Researcher: The target is a colicin D immunity protein domain-containing protein from Burkholderiaceae: MSSRYTKADLTILVERFASRGISAVAFERAYMATWRACRDNGQLQDAPATDQRYFDAVFCAVDNYCSDPELRDEGEFDDQMLLGEIFKINSQWGAS

The starting antibody Fv, numbered sequentially along each chain, is: VH: EVQLLESGGGLVQPGGSLRLSCAASGLTSRKYYMTWVRQAPGKGLEWVSGIDVGSGDTYYADSVKGRFTISRDNSKNTLYLQMNSLRAEDTAVYYCAKSKTQYRGIDYWGQGTLVTVSS VL: DIQMTQSPSSLSASVGDRVTITCRSSQGISNHLAWYQQKPEKAPQSLIYAANKLQSGVPSRFSGSGSGTDFTLTISNLQPEDFATYYCQQSYSDSWTFGGGTKVEIK

This is the structural model for those sequences.
Amino acid sequence: MSSRYTKADLTILVERFASRGISAVAFERAYMATWRACRDNGQLQDAPATDQRYFDAVFCAVDNYCSDPELRDEGEFDDQMLLGEIFKINSQWGAS
Amino acid sequence: EVQLLESGGGLVQPGGSLRLSCAASGLTSRKYYMTWVRQAPGKGLEWVSGIDVGSGDTYYADSVKGRFTISRDNSKNTLYLQMNSLRAEDTAVYYCAKSKTQYRGIDYWGQGTLVTVSS
Amino acid sequence: DIQMTQSPSSLSASVGDRVTITCRSSQGISNHLAWYQQKPEKAPQSLIYAANKLQSGVPSRFSGSGSGTDFTLTISNLQPEDFATYYCQQSYSDSWTFGGGTKVEIK
Repeated sequence: MSSRYTKADLTILVERFASRGISAVAFERAYMATWRACRDNGQLQDAPATDQRYFDAVFCAVDNYCSDPELRDEGEFDDQMLLGEIFKINSQWGAS
Repeated sequence: EVQLLESGGGLVQPGGSLRLSCAASGLTSRKYYMTWVRQAPGKGLEWVSGIDVGSGDTYYADSVKGRFTISRDNSKNTLYLQMNSLRAEDTAVYYCAKSKTQYRGIDYWGQGTLVTVSS
Repeated sequence: DIQMTQSPSSLSASVGDRVTITCRSSQGISNHLAWYQQKPEKAPQSLIYAANKLQSGVPSRFSGSGSGTDFTLTISNLQPEDFATYYCQQSYSDSWTFGGGTKVEIK
């Protein structure tokens, strides 16, 4: 039961982070693990194209996040930049 | 500016071993993915192995699993490929390469080092 | 492993032409596709990542499109320096795979 992941779990994680219900570090860990599980169980391949583009946009933002300022490269996101990017993605998705 | 320089190639008999090195310079981040890609004479590109520098997780093509080991010396920004039980089909130019993450394509390539496995 | 099928294996075109190369994956890979250019006896060079994003310094006559399983590389206004072999590559799975390559010859 606890090992079953769906694309709805990805949506819930984004909503929790956007509402500041979880930290950026927790969001990164959970989103990446859930994304990989959905990749491996076919949920991403079977989703409508618009859903795939949305989850991939979020994935790219999370993939660009680095919580440790000593490891963060130029152009990578800190906590606030990640939150801002998620808000931007959600805004653009609602407009299209 | 990122530069990658491979070394350690050469002629070796079947069953032998070689260790390839890739010296990296100009890297400002410690969160990236390093990989080895090979190209047999007259053939296309084949992915061999990769390592996530941040997590330390390693990945291998099925053709090299159990024979090759990728590793990295964090203090020297040097990537290694230990190649054991070499076969004639391992003959190739071996490229060291870098990408920002495991899920993005390669952004920097080395110039390659030739490995020849022949009796 | 995810198999990547490129077509055509080779083509000839004139300077100024529009050239299209296709890449098909054996399963959905979303947008995790890259394109590389390789000239004879040289290391590959990176052109496109995430299916349609140009690497820094790549001329705008190169463009990528597609998602899922079907991808294209387009070279508009073909130039003599575009004579090369082109490879697609997926980074969706833990085991990366390349296409077989497409050789572009200039008439």

Modeller: All structures and binding effects here are predicted by computation, not measured.

Researcher: With H: and L: marking the antibody chains and target residues unprefixed, what does H:T28->I, H:D57->N and H:Y103->F do? H:T28 in CDR-H1 grazes D73, H:D57 in CDR-H2 has no steady partner, and H:Y103 in CDR-H3 rests against F59.

Modeller: Computed binding is essentially unchanged, so the starting design remains our reference. H:F103 reaches W35 and R36 as well as F59, but wider contact brings no net benefit here.

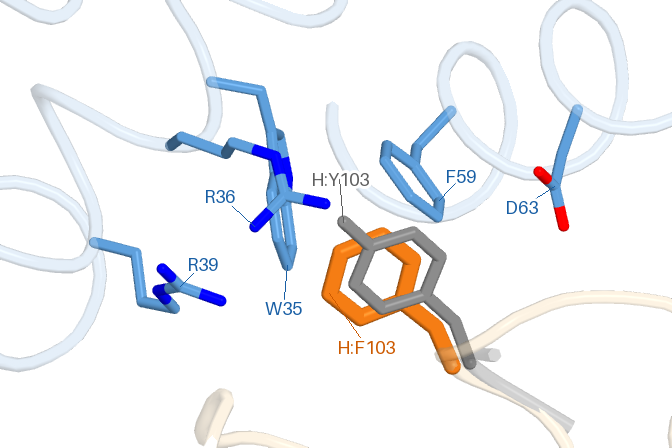
H:Y103->F is shown near W35, R36 and F59, with the old side chain gray, the new one orange and target residues blue. Dashes in these pictures mark polar contacts in a single prediction; only those that persist from model to model count as bonds in the text.

Researcher: And H:Y103->W with H:S29->T, whose CDR-H1 serine brushes L71 and D73?

Modeller: This mutant comes out about level with the reference. H:W103 spreads across M32, W35, R36, F59 and D63, while H:T29 only skims L71. The patch apparently has room for a larger ring.

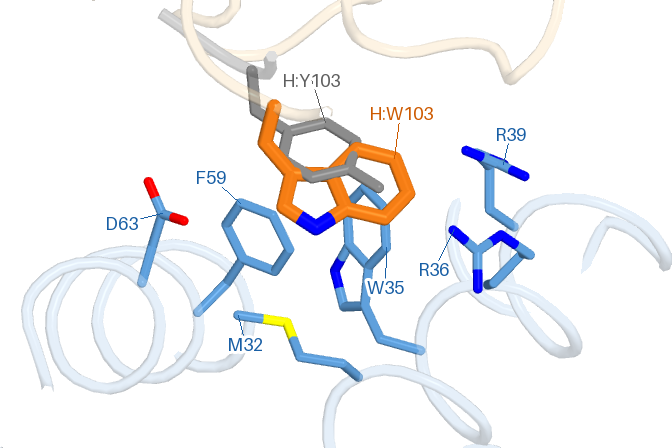
H:Y103->W is shown with M32, W35, R36, F59 and D63.

Researcher: Suppose H:Y103->F comes with L:H32->F in CDR-L1. Both original rings touch F59.

Modeller: The modelled interface improves, making this the reference. H:F103 meets R36 and F59, and L:F32 meets W35 and F59. Less polar rings probably suit these target aromatics. The earlier neutral mutant containing H:F103 points toward L:F32, without isolating it.

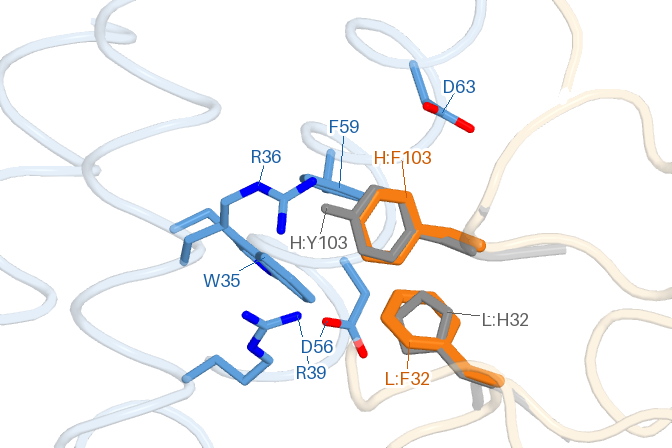
H:Y103->F and L:H32->F are shown around W35, R36 and F59.

Researcher: What about H:T101->D and L:G28->D? The CDR-H3 threonine lies against D63 and hydrogen-bonds to it; the CDR-L1 glycine grazes Q45.

Modeller: Computed binding goes down. H:D101 sits near D63 and L:D28 near D56, so repulsion between carboxylates is a likely cause at either site.

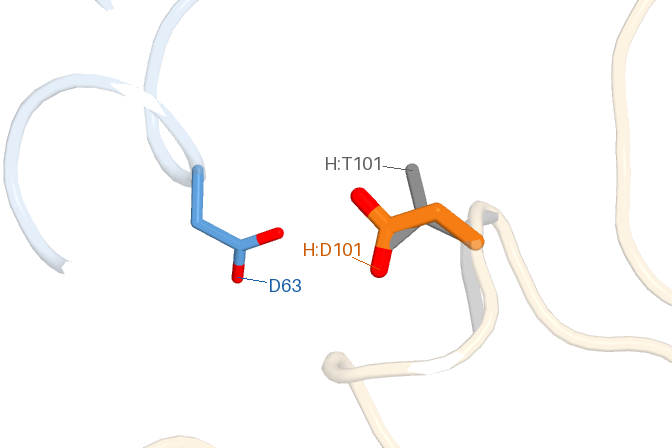
H:T101->D is shown beside D63, with the old binder overlaid on the new pose.

Researcher: Take H:S29->H and L:N31->P. In the reference, H:S29 hydrogen-bonds to the L71 backbone and touches D73, while L:N31 in CDR-L1 lacks a lasting contact.

Modeller: That pair comes out far ahead in the prediction and becomes the reference. L:P31 settles against C60, though H:H29 only brushes L71. Elsewhere, hydrogen bonds join H:R104 to N64 and the L:G28 backbone to Q52. Proline may hold its loop in a useful shape, but either replacement could contribute.

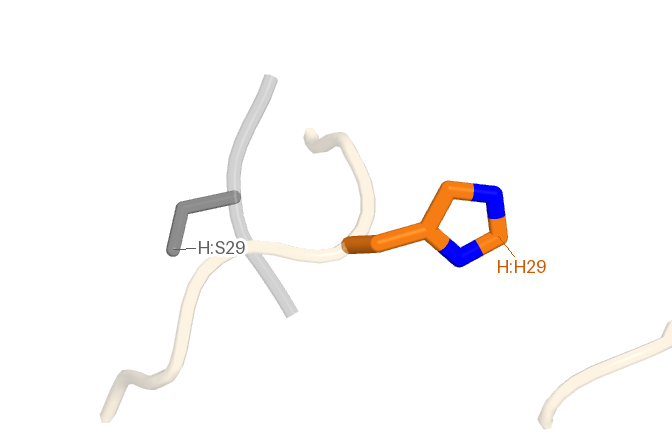
H:S29->H is shown with the old binder overlaid on the new pose and no target residue close enough to draw.

Researcher: How do H:Y59->I, H:T101->R and H:R104->G fare? H:Y59 in CDR-H2 skims R36; the other two bond to D63 and N64, respectively.

Modeller: The modelled interface deteriorates sharply. H:R101 touches D63 and bonds to N64, while H:I59 and H:G104 have no steady partners. Losing threonine's hydrogen bond and loosening the loop with glycine may both hurt.

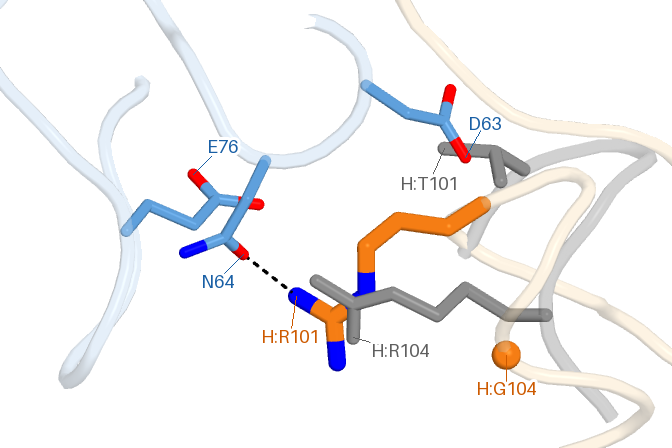
H:T101->R and H:R104->G are shown with D63, N64 and E76.

Researcher: Consider H:R104->K, L:F32->I and L:Y92->P. H:R104 bonds to N64, and L:F32 now lies against D56, F59 and C60. L:Y92 in CDR-L3 contacts W35, R39 and D56, hydrogen-bonding to Q45, Q52 and, through its backbone, R39.

Modeller: This mutant falls far behind in the prediction. No reliable pose emerges, so contacts cannot explain it, though removing two interface rings plausibly costs much of the fit.

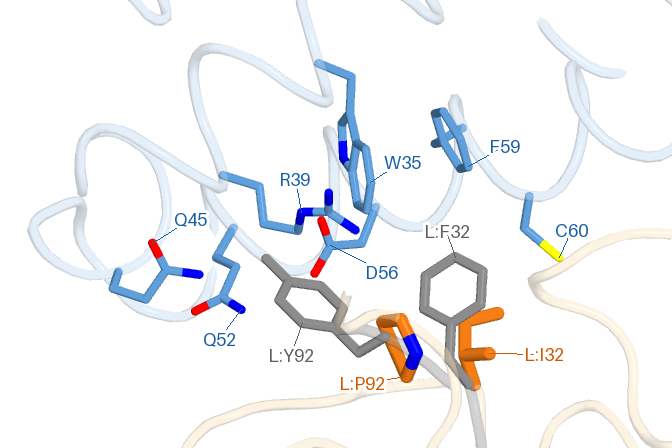
L:Y92->P and L:F32->I are overlaid on the reference pose near W35, R39, D56 and F59.

Researcher: What happens with L:F32->H and L:D94->Y? The phenylalanine covers the F59 patch; the CDR-L3 aspartate forms salt bridges with R36 and R39, although acidic D40 is nearby.

Modeller: Computed binding drops steeply. Again the placement is too uncertain to read contacts. Tyrosine cannot supply those salt bridges, and histidine is more polar than phenylalanine, so either could be responsible.

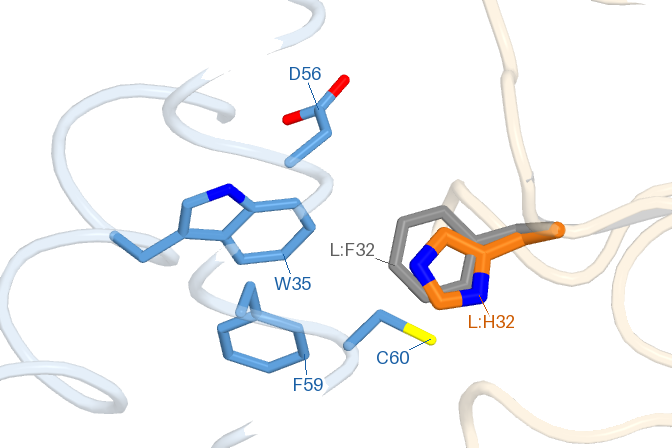
L:F32->H is overlaid on the reference pose beside W35, D56, F59 and C60.

Researcher: And H:F103->N with L:S93->R? That ring sits among W35, R36, F59 and D63, while the CDR-L3 serine just reaches R39.

Modeller: They are predicted to impair binding. H:N103 bonds to R36 and keeps F59 but loses W35 and D63. L:R93 pairs with D40 and bonds to the R39 backbone, yet approaches R39's positive charge. Lost ring contact and repulsion may outweigh the new bonds.

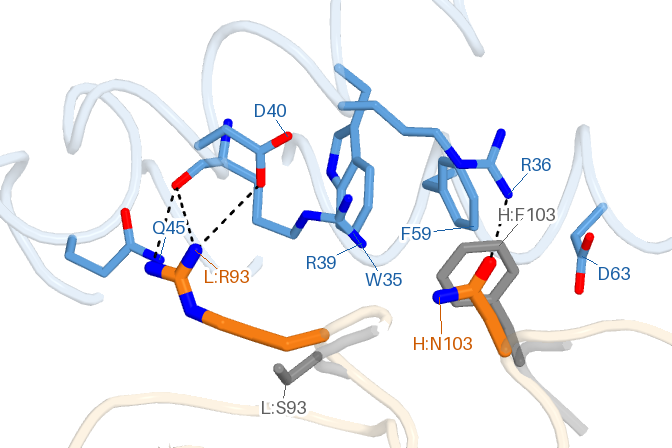
H:F103->N and L:S93->R are shown with W35, R36, R39, D40 and F59.

Researcher: What of H:T101->S and H:F103->Y, changing D63's hydrogen-bond partner and the ring beside W35?

Modeller: The mutant comes out behind in the prediction. H:S101 keeps the bond but loses the snug contact with D63, probably for want of a methyl group. H:Y103 leaves W35 and bonds to R36, which loses its links to H:Q102 and L:D94.

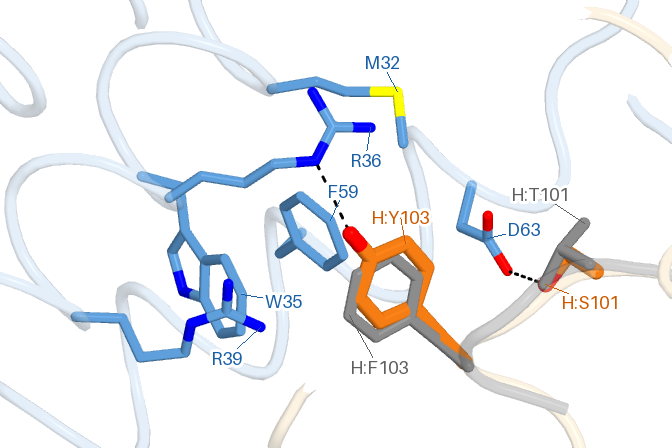
H:F103->Y and H:T101->S are shown near W35, R36, F59 and D63.

Researcher: Suppose H:T101->S, at D63, instead accompanies H:R30->G, whose CDR-H1 arginine grazes L71.

Modeller: Computed binding goes down here too. H:G30 still grazes L71, and serine again retains only the hydrogen bond. Both serine mutants suggest the methyl matters, though neither tests it alone.

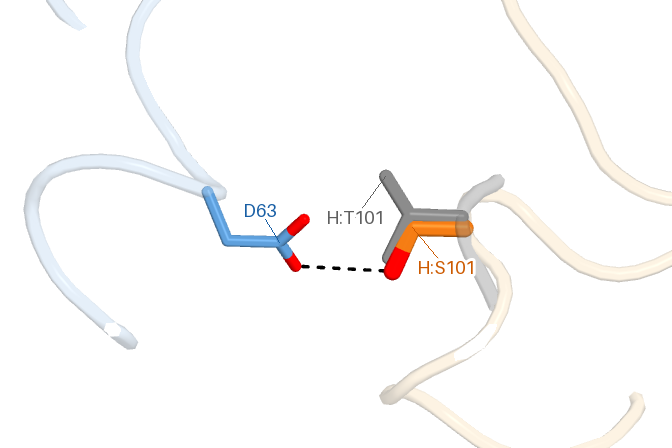
H:T101->S is shown next to D63.

Researcher: How about H:R104->K, L:G28->N and L:Y92->W? H:R104 bonds to N64, the L:G28 backbone bonds to Q52, and L:Y92 spans W35, R39, Q45, Q52 and D56.

Modeller: Together they are predicted to improve binding, and this becomes the reference. H:K104 keeps the N64 bond and adds a salt bridge to E76. L:N28 keeps its backbone bond and nestles against Q52. L:W92 lies against W35, R39, L44 and Q45 and hydrogen-bonds to D56. Its broad ring and NH donor seem suited to this mixed surface, but the credit cannot be divided.

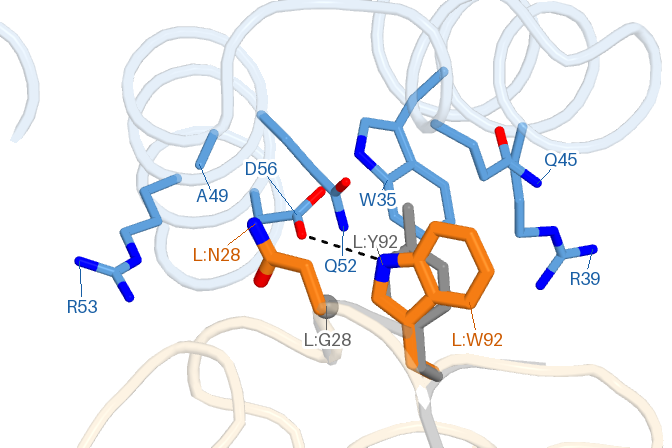
L:Y92->W and L:G28->N are shown with W35, R39, Q45, Q52 and D56.

Researcher: What do H:F103->M and L:F32->L do, given that both rings contact F59?

Modeller: The modelled interface deteriorates greatly. H:M103 keeps W35, R36 and F59 but loses D63; L:L32 touches W35 and F59 but loses D56 and C60. Hydrophobicity alone appears insufficient, and flat rings probably fit better.

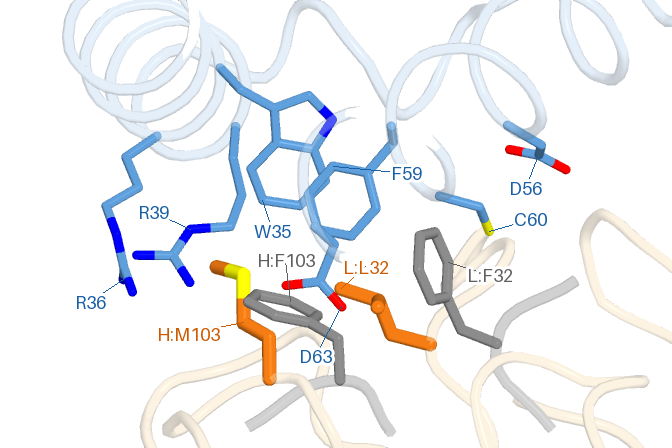
H:F103->M and L:F32->L are shown among W35, D56, F59, C60 and D63.

Researcher: And L:F32->H with L:W92->Y? These rings currently contact D56, F59 and C60, and the patch around W35 and L44, respectively.

Modeller: Restoring those starting residues puts the mutant far behind in the prediction. L:H32 retains only F59, while L:Y92 lacks the L44 contact and D56 bond. Reduced coverage of both patches is the likely cost.

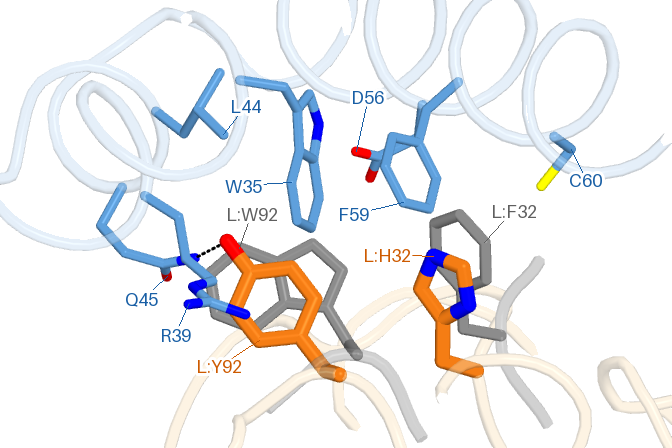
L:W92->Y and L:F32->H are shown with W35, L44, D56, F59 and C60.

Researcher: Take L:I29->L and L:F32->Y. The CDR-L1 isoleucine brushes Q52 and D56, and the phenylalanine covers the F59 patch.

Modeller: Computed binding falls a long way. L:L29 makes the same light contacts. L:Y32 hydrogen-bonds to the D56 and C60 backbones but leaves F59, while L:S30 loses its D56 bond and L:P31 loses C60. Accommodating the hydroxyl may displace the loop.

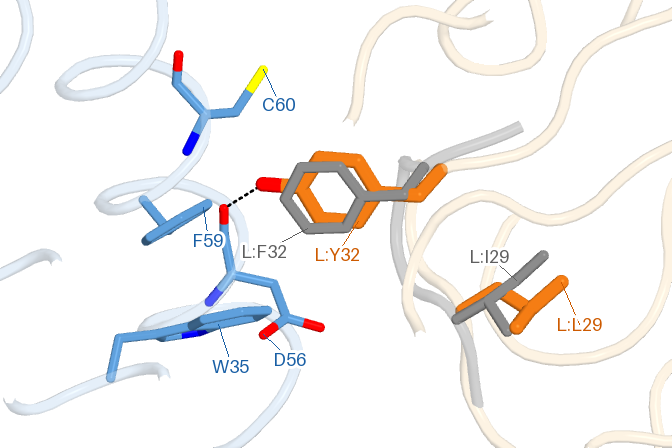
L:F32->Y and L:I29->L are shown near D56, F59 and C60.

Researcher: What about H:T101->R and H:Q102->Y, CDR-H3 neighbours that hydrogen-bond to D63 and R36, respectively?

Modeller: They are predicted to impair binding severely. H:R101 bonds to the D63 backbone and pairs with E76. H:Y102 takes up F59, while H:F103 loses W35, R36 and F59. The bulkier residues seem to push that ring out of its site.

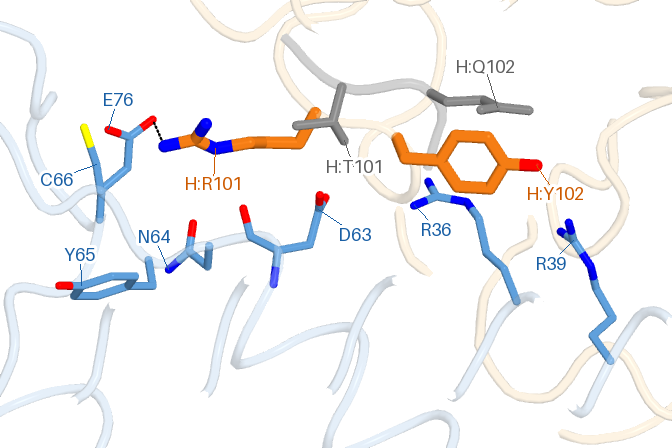
H:T101->R and H:Q102->Y are shown with R36, D63 and E76.

Researcher: Which design is best overall?

Modeller: The one carrying H:S29->H, H:Y103->F, H:R104->K, L:G28->N, L:N31->P, L:H32->F and L:Y92->W comes out far ahead of the start in the prediction, with a confidently modelled interface. Its sequence is: VH: EVQLLESGGGLVQPGGSLRLSCAASGLTHRKYYMTWVRQAPGKGLEWVSGIDVGSGDTYYADSVKGRFTISRDNSKNTLYLQMNSLRAEDTAVYYCAKSKTQFKGIDYWGQGTLVTVSS VL: DIQMTQSPSSLSASVGDRVTITCRSSQNISPFLAWYQQKPEKAPQSLIYAANKLQSGVPSRFSGSGSGTDFTLTISNLQPEDFATYYCQQSWSDSWTFGGGTKVEIK

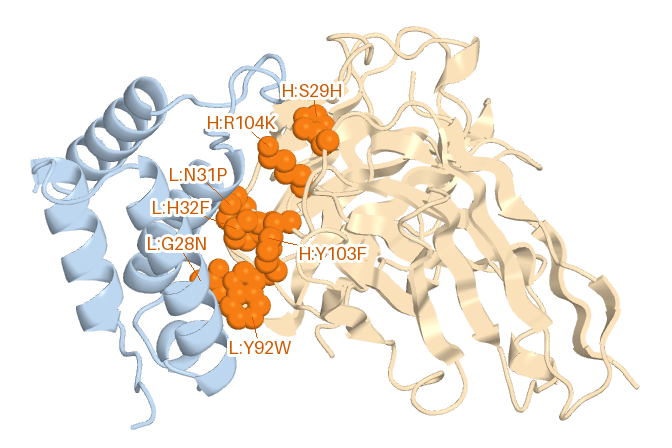
The final complex is shown with the target pale blue, the binder pale orange and side chains that differ from the start as orange spheres.

Researcher: What does this target want from a binder?

Modeller: The predictions favor aromatic rings over the helical surface around W35 and F59: phenylalanine at L:32 and H:103, and tryptophan at L:92. Around them, the favored design places H:T101 at D63, H:Q102 at R36, H:K100 at D73, H:K104 at N64 and E76, and acidic L:D94 at R36 and R39. L:P31 against C60 and H:H29 beside L71 are favored as a pair.

The predictions argue against acids facing D56 or D63, serine or arginine at H:101, and polar or aliphatic substitutes at L:32. Because the replacements come in groups, these individual preferences remain inferences.